The target is 3-hydroxyacyl-[acyl-carrier-protein] dehydratase from Actinomycetes: MNDLSVRAVRAAVNVLVDTDPTAETPGSRTSLHITADEPCFEGHYPGFPILPGVCVIESVHRSALATHPERATVEHRLAAIETARFLQPVYPDDVITVDMSWQRRDGAWRCRAVVGNPRGESARVRLRYEPAESTP

The starting binder is a nanobody of 119 residues: QVKLEESGGGLVQAGRSLRLSCAASEHLDDFELMGWFRQAPGKERESVAVIAVNFDITSYADSVKGRFTISRDNAKKTLYLQMNSLKPEDTAVYYCAAKDLLTLNDWSWGQGTQVTVSS

Structure prediction before any mutation:
């Protein structure tokens, strides 16, 4: 399992509300403390530290994998970033929350995520996950 | 690939103004950051003014605060640098640069435009 150590965002994912996979509309919530020493701040925004949009998406992706409704039964891969909208910046030392709702459709899981901080909504991201199966 | 083309440079007397333009090949909202950088002979390239496009948040080098203004016109796909109260120390090649929204470190650069400020 080589997930968290190879990505641009090192912040630990704290699961606040884990997914109940038996619910009709499963939901989950995480938080991440985005410290000023994240690698993505260095050299990217000289004198202007704002978390890059790709790092916000990475934070959602890691949260989604940590709370994926079927994570205990089969490994899943990110098949698509369906939408991403950035509404407010995320700054060094922000604690962000990721509120996720899950929908199973056509053999895939879709995750609608709202990223927040104390000042408001930072982003909205929709991700699609599919089983990571070997195929001939 | 993204293309950026600067214009508006030239020779100008100290105390006067100049406006640089940067025409982009793509809609400006496709970028996370855009900015102006400059490099004087024998010196390292330095940031002059940067805008976080999604948020309209700007940052300026201390040496140009109050004199230079970064702005944009989305309809024309153009980034501007208004340079007022120019000083001989502002003499440099000025570069437009843009960073893609979905990359960490993939900057695109223009060819540069010379600004020379005579005393």
């Amino acid at each position: 399992m080589n997930d968290l150590s190879v990505r641009a965002v090192r912040a630990a994912v704290n699961v606040l509300v884990d997914t109940d996979p038996t619910a009709e509309t499963p939901g989950s919530r995480t938080s991440l403390h985005i410290t000023a020493d994240e690698p993505c701040f260095e050299g990217h925004y000289p004198g202007f530290p704002i978390l890059p949009g790709v790092c916000v998406i990475e934070s959602v992706h890691r949260s989604a994998l940590a709370t994926h409704p079927e994570r205990a039964t089969v490994e899943h891969r990110l098949a698509a970033i369906e939408t991403a909208r950035f509404l407010q910046p995320v700054y060094p030392d922000d604690v962000i929350t990721v509120d996720m709702s899950w929908q199973r459709r056509d053999g895939a899981w879709r995750c609608r995520a709202v990223v927040g901080n104390p000042r408001g909504e930072s982003a909205r991201v929709r991700l699609r996950y599919e089983p990571a199966e070997s195929t001939p | 690939q993204v293309k950026l083309e600067e214009s508006g440079g030239g020779l100008v007397q100290a105390g006067r103004s100049l406006r640089l333009s940067c025409a982009a090949s793509e809609h400006l909202d496709d970028f996370e950051l855009m900015g102006w950088f400059r490099q004087a002979p024998g010196k390292e390239r330095e940031s002059v003014a940067v805008i976080a496009v999604n948020f309209d948040i700007t940052s300026y080098a201390d040496s140009v605060k109050g004199r230079f203004t970064i702005s944009r016109d989305n309809a024309k796909k153009t980034l501007y640098l208004q340079m007022n109260s120019l000083k001989p120390e502002d003499t440099a090649v000025y570069y437009c640069a843009a960073k893609d929204l979905l990359t960490l470190n993939d900057w695109s650069w223009g060819q540069g435009t010379q600004v020379t400020v005579s005393s």

The site includes a target loop carrying His44, Tyr45, Pro46, Phe48, Ile50 and Pro52, the start of a helix at Gly53 and Val54, and a separate stretch from Phe86 to Pro89. The nanobody meets this surface, rich in aromatic rings and prolines, with its three binding loops, CDR1, CDR2 and CDR3. Residues are numbered sequentially along each chain, not by an antibody scheme.

All structures and binding effects here are predicted by computation, not measured. Each design is made from the running best, which at first is the starting binder.

## Design 1

In the binder's CDR1, Glu32 rests against target Pro52 and hydrogen-bonds to the backbone of target Gly53. Would Glu32Asp be a step backward for this binder?

Result: Yes, predicted binding worsens sharply, and no reliable bound arrangement emerges. Aspartate keeps the charge but is one carbon shorter, so it may fail to reach the target backbone.

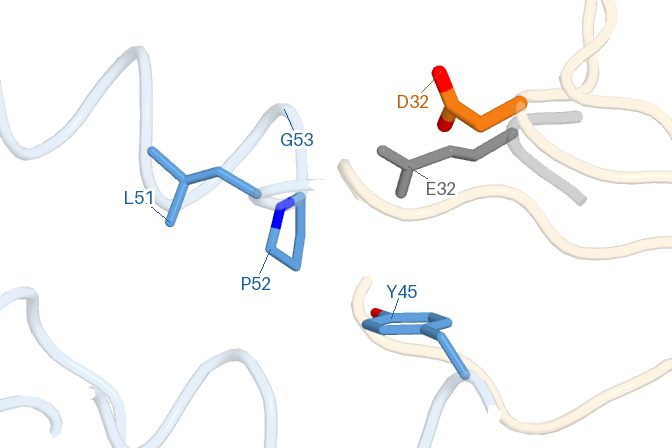
Glu32Asp is shown with the old side chain in gray, the new one in orange, and target Tyr45, Pro52 and Gly53 in blue. In every panel, a dashed line is a polar contact in that particular model; some don't hold up in repeat predictions, and the text doesn't count them.

## Design 2

The next CDR1 residue, Leu33, lies against target Tyr45. After Leu33Pro, is the binder expected to attach better than before?

Result: No, it is predicted to attach far less well, and its placement becomes uncertain. Proline restricts the backbone and has less reach, which could both distort the loop and remove a nonpolar contact.

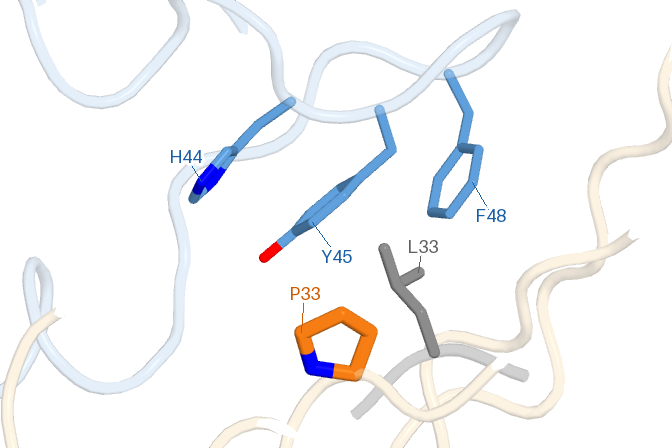
Leu33Pro is shown beside target His44, Tyr45 and Phe48.

## Design 3

In CDR2, Val50 and Ile57 touch target Phe48, while Phe55 lies against target Ile50 and the Phe86 to Pro89 stretch. In CDR3, Thr103 grazes target Val54. Does the variant with Val50Ile, Phe55Tyr, Ile57Leu and Thr103Ser bind less well than the running best?

Result: No, it is predicted to bind better, and all four mutations carry forward. Binder Tyr55, Leu57 and Ser103 keep their predecessors' contacts, while binder Ile50 has no consistent partner. The contacts do not explain the gain, and this design alone cannot assign it to one mutation.

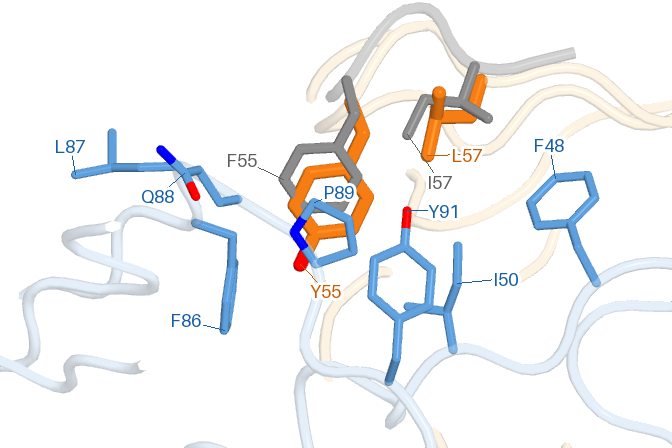
Phe55Tyr and Ile57Leu are shown with target Phe48, Ile50 and Phe86 through Pro89.

## Design 4

In CDR2, Asn54 touches target Phe86, Tyr55 covers target Ile50 and Phe86 through Pro89, and Ser59 meets target Phe48. In CDR3, Leu104 sits on target Pro52 and Val54. Weaker or stronger: the binder with Asn54Leu, Tyr55Ser, Ser59Gln and Leu104Ile?

Result: Much weaker in the prediction, with no dependable placement, so the running best stands. Losing the broad tyrosine ring is a plausible cause, but any of the four mutations could contribute.

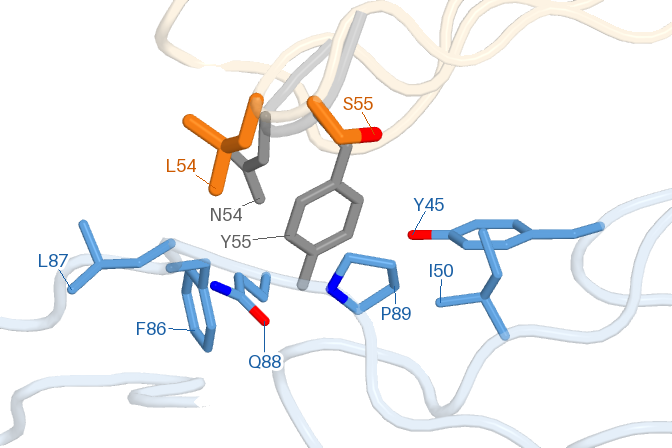
Tyr55Ser and Asn54Leu are overlaid on the earlier design's pose, near target Ile50 and Phe86 through Pro89.

## Design 5

In the running best, CDR1's Leu33 contacts target His44 and Tyr45. Would Leu33Ile set this binder back?

Result: No, it is a predicted step forward and joins the running best. Ile33 touches target Tyr45 and Phe48. Elsewhere, binder Ile50 now meets target Pro46, and the backbone of binder Leu104 hydrogen-bonds to target His44. Branching closer to the backbone may help the binder settle against this loop while keeping the position nonpolar.

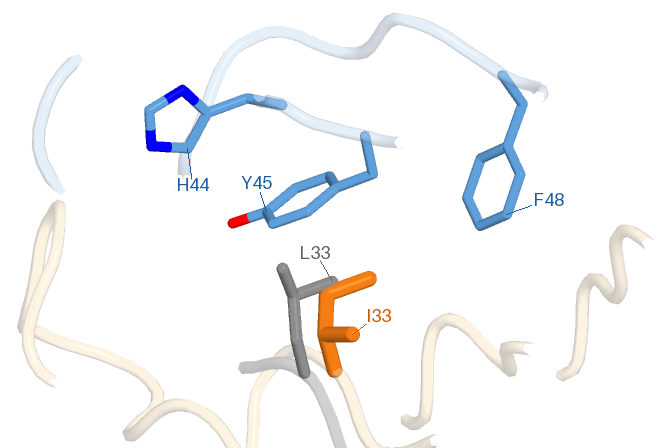
Leu33Ile is shown with target His44, Tyr45 and Phe48.

## Design 6

The ring of CDR2's Tyr55 spans target Ile50 and Phe86 through Pro89. Can you say whether the binder attaches better after Tyr55Leu?

Result: No, modelled attachment is far poorer, with no trustworthy pose. Leucine is hydrophobic but lacks a flat ring, which suggests that this patch needs a broad aromatic face.

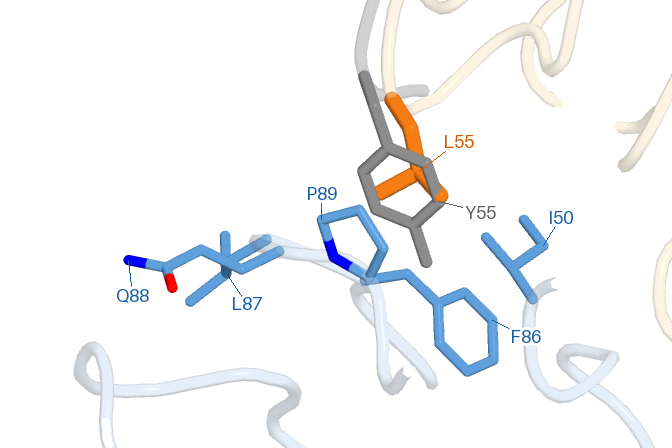
Tyr55Leu is shown against target Ile50 and Phe86 through Pro89.

## Design 7

Binder Asn54 and Tyr55 both touch target Phe86, and the tyrosine also reaches target Ile50 and Leu87 through Pro89. Does the variant with Asn54Phe and Tyr55Leu bind less well than the running best?

Result: Yes, it is predicted to bind far less well, and its position on the target is unresolved. A new ring at binder position 54 apparently cannot replace the one removed next door.

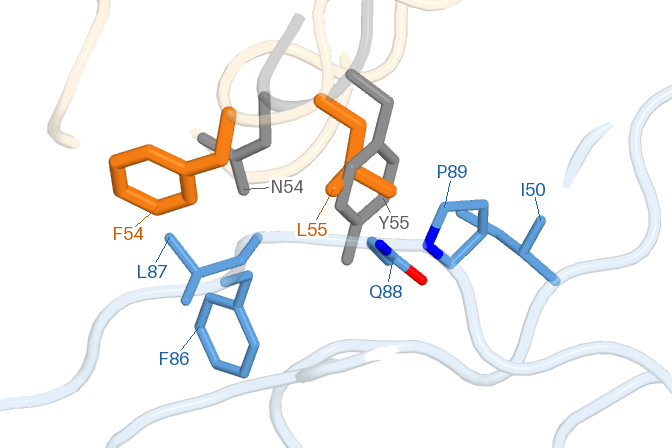
Asn54Phe and Tyr55Leu are shown near target Ile50 and Phe86 through Pro89.

## Design 8

In CDR3, Ser103 only brushes target Val54. Weaker or stronger: the binder with Ser103Thr, which restores the starting residue?

Result: Much weaker, as computed, so serine stays. Thr103 makes no lasting contact, and target His44 trades a hydrogen bond with binder Asn105 for one with binder Lys99. The extra methyl group may shift CDR3, which would explain how a residue with so little contact can matter.

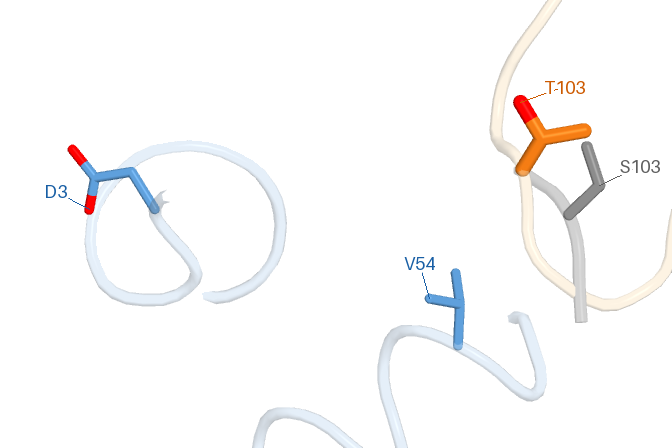
Ser103Thr is shown with target Asp3 and Val54.

## Design 9

At this stage, CDR2's Leu57 leans on target Pro89. Would Leu57Tyr be a step backward?

Result: Yes, predicted binding worsens greatly, and the binder cannot be placed with confidence. The long, rigid tyrosine may be too large for the space that leucine fills.

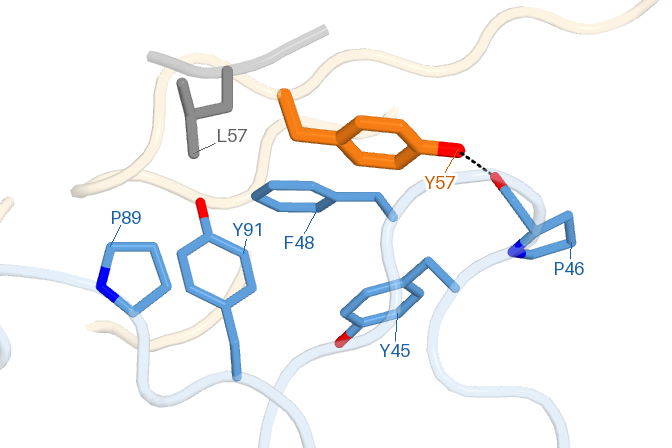
Leu57Tyr is shown near target Phe48, Pro89 and Tyr91.

## Design 10

In CDR3, Trp107 presses against target Tyr45. After Trp107Tyr, does the binder attach better than before?

Result: Yes, it is predicted to attach better and becomes the running best. Tyr107 only skims target Tyr45, and binder Glu32 stops packing against that residue. A smaller ring might ease crowding, but the contacts offer no clear explanation.

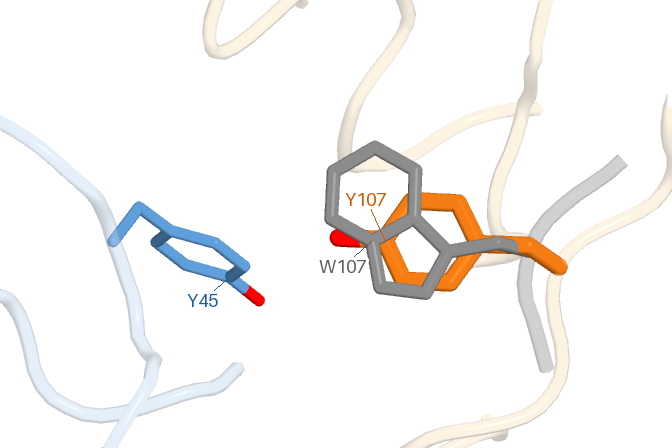
Trp107Tyr is shown beside target Tyr45.

## Design 11

Binder Tyr55 still covers target Ile50 and Phe86 through Pro89. Does the Tyr55Trp variant bind less well than the running best?

Result: Yes, less well in the prediction. Trp55 keeps the same partners and even adds hydrogen bonds to the backbone of target Phe86 and Leu87, so the contacts do not account for the loss. An aromatic ring seems to preserve the pose, though the larger one may fit less comfortably.

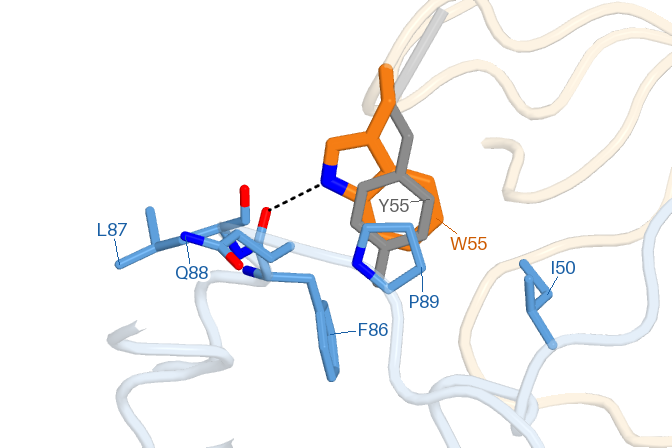
Tyr55Trp is shown with target Ile50 and Phe86 through Pro89.

## Design 12

In the running best, CDR3's Ser103 now hydrogen-bonds to target Asp3. Weaker or stronger: the binder with Ser103Tyr?

Result: Predicted binding is much weaker. Tyr103 finds no stable partner. Binder Ile50 loses target Pro46, and binder Lys99 loses its hydrogen bond to target Tyr45, although binder Glu32 regains packing there. A bulky ring probably disturbs CDR3, with effects that spread across the interface.

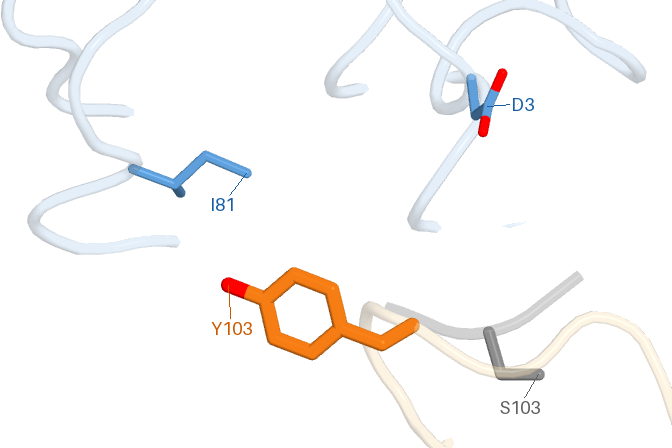
Ser103Tyr is shown with target Asp3 and Ile81.

## Design 13

In CDR1, Ile33 nestles against target Tyr45 and Phe48. Would Ile33Phe be a step backward for this binder?

Result: Yes, modelled binding worsens. Phe33 keeps only target Tyr45. Binder Ile50 loses its packing on target Pro46, and hydrogen bonds vanish from binder Glu32 to target Tyr45 and from binder Ser59 to the target Pro46 backbone. In exchange, binder Leu57 meets target Phe48, and binder Tyr107 hydrogen-bonds to the target Gly43 backbone. The larger side chain likely changes how the binder sits on this loop.

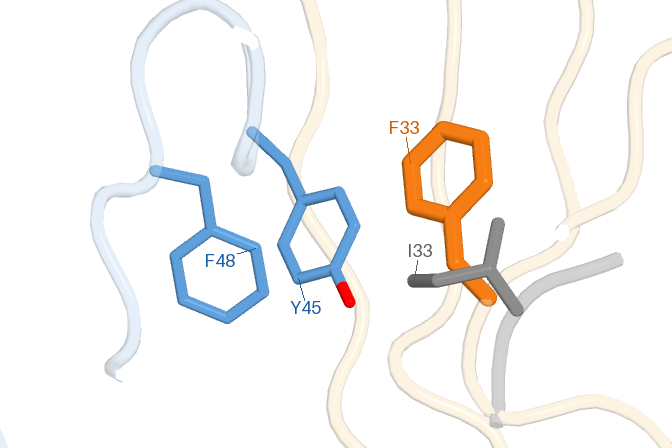
Ile33Phe is shown beside target Tyr45 and Phe48.

## Design 14

Binder Ser103 offers a hydrogen bond to the negatively charged target Asp3. Can you say whether the binder attaches better after Ser103Lys?

Result: No, it is expected to attach less well. Despite its positive charge, Lys103 makes only glancing contact with target Asp3 and Val54, and the hydrogen bond is gone. Compact serine seems to fit best, while lysine's flexibility may make it less disruptive than threonine or tyrosine.

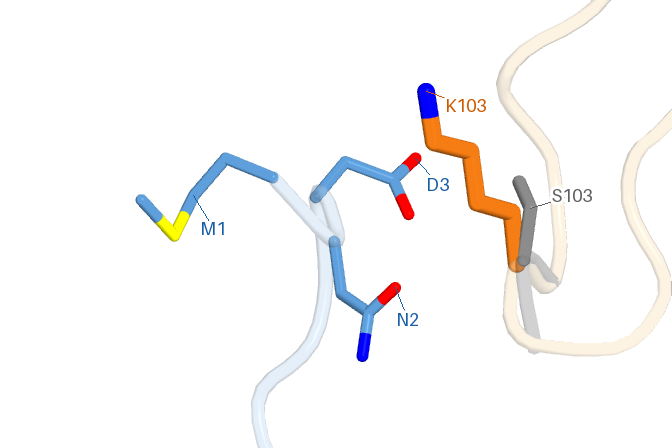
Ser103Lys is shown near target Met1, Asn2 and Asp3.

## Design 15

In CDR3, Leu101 rests on target Phe86. Does the Leu101His variant bind less well than the running best?

Result: No, it is predicted to bind better, and the mutation is kept. His101 still touches target Phe86, and its backbone hydrogen-bonds to that of target Val54. Binder Asn54 gains a hydrogen bond to the target Phe86 backbone, and binder Leu57 meets target Phe48, while binder Ile50 and Ser59 lose packing on target Pro46 and Gly47, respectively. Histidine's flat ring may suit its aromatic neighbor while letting the two backbones approach.

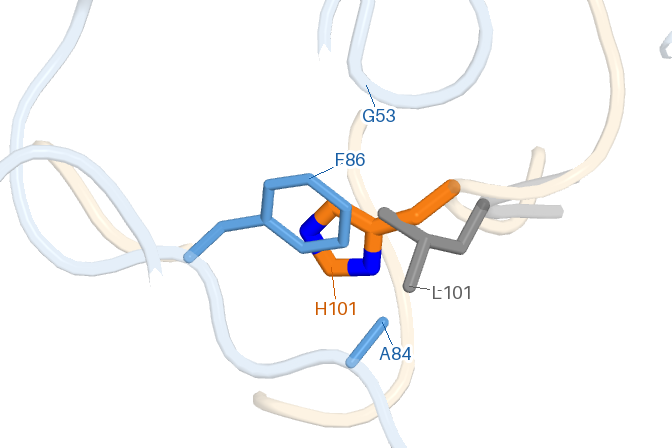
Leu101His is shown with target Gly53, Ala84 and Phe86.

## Design 16

CDR2's Leu57 now lies against target Phe48. Weaker or stronger: the binder with Leu57Ile?

Result: Neither. Predicted binding is about the same, and the running best keeps leucine. Binder Ile57 also touches target Phe48, and binder Ile50 regains target Pro46. Either medium-sized aliphatic side chain appears to serve here.

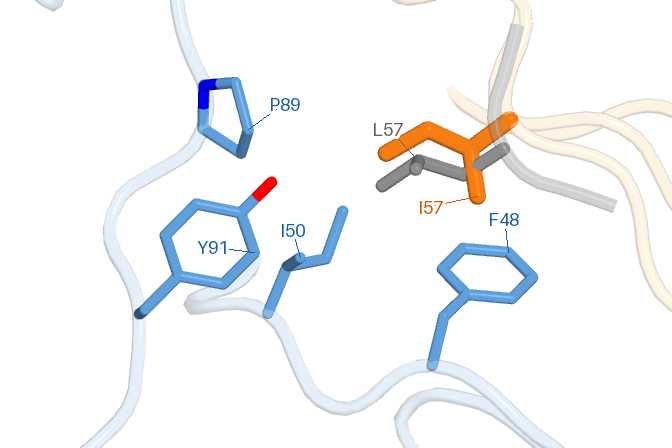
Leu57Ile is shown among target Phe48, Ile50, Pro89 and Tyr91.

## Design 17

In the binder's CDR2, Ile50 touches target Phe48, and Asn54 hydrogen-bonds to the backbone of target Phe86. Would Ile50Leu together with Asn54Asp be a step backward?

Result: No, it is a predicted step forward, and both mutations are kept. Leu50 reaches target Pro46 as well as Phe48. Binder Asp54 rests against target Phe86 without the earlier hydrogen bond, and binder Ser59 regains target Gly47. Leucine may fit the target loop more fully, but neither mutation is tested alone.

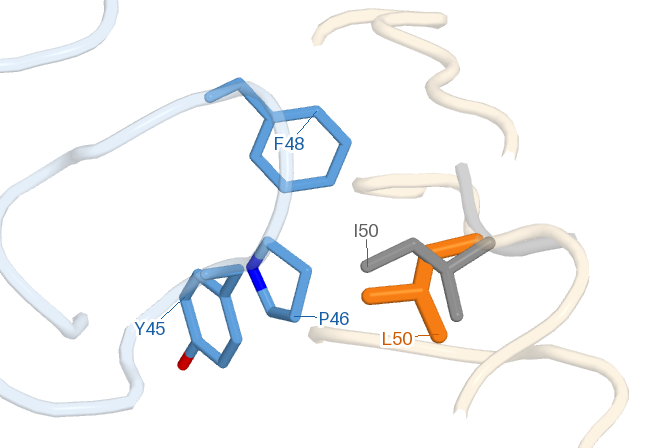
Ile50Leu is shown with target Tyr45, Pro46 and Phe48.

## The overall best

Design 17 is the overall best: QVKLEESGGGLVQAGRSLRLSCAASEHLDDFEIMGWFRQAPGKERESVALIAVDYDLTSYADSVKGRFTISRDNAKKTLYLQMNSLKPEDTAVYYCAAKDHLSLNDYSWGQGTQVTVSS

It differs from the start by Leu33Ile, Val50Leu, Asn54Asp, Phe55Tyr, Ile57Leu, Leu101His, Thr103Ser and Trp107Tyr. Its predicted binding is far better than that of the starting binder, and its interface is modelled with confidence.

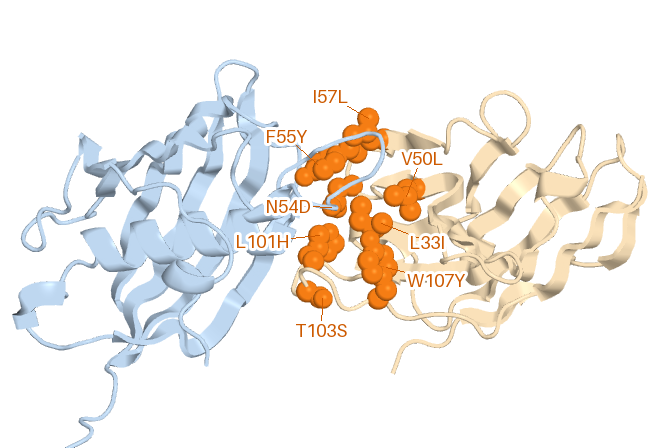
The whole final complex is shown with the target in pale blue, the binder in pale orange, and side chains that differ from the start as orange spheres.

## What this target wants

The predictions favor an aromatic ring at binder position 55, lying across target Ile50 and Phe86 through Pro89, with tyrosine ahead of tryptophan and far ahead of leucine. Around target Phe48, they favor medium-sized aliphatic side chains on the binder: isoleucine at 33, leucine or isoleucine at 57, and leucine at 50, the last supported only in combination with Asp54.

Polar contacts accompany this nonpolar core. In the best model, binder Glu32 reaches the target Gly53 backbone, and binder His101 pairs packing on target Phe86 with a backbone bond to target Val54. Binder Lys99 hydrogen-bonds to target Tyr45, while binder Asn105 and the Leu104 backbone bond to target His44, though no design isolates these three. Elsewhere in CDR3, the predictions prefer a small serine at 103 and tyrosine over tryptophan at 107.

They argue against shortening binder Glu32, placing proline at 33, removing the ring at 55, adding rings at 33 or 57, and enlarging the side chain at 103. Fit appears to matter more than added bulk, and an extra hydrogen bond does not by itself ensure better predicted binding.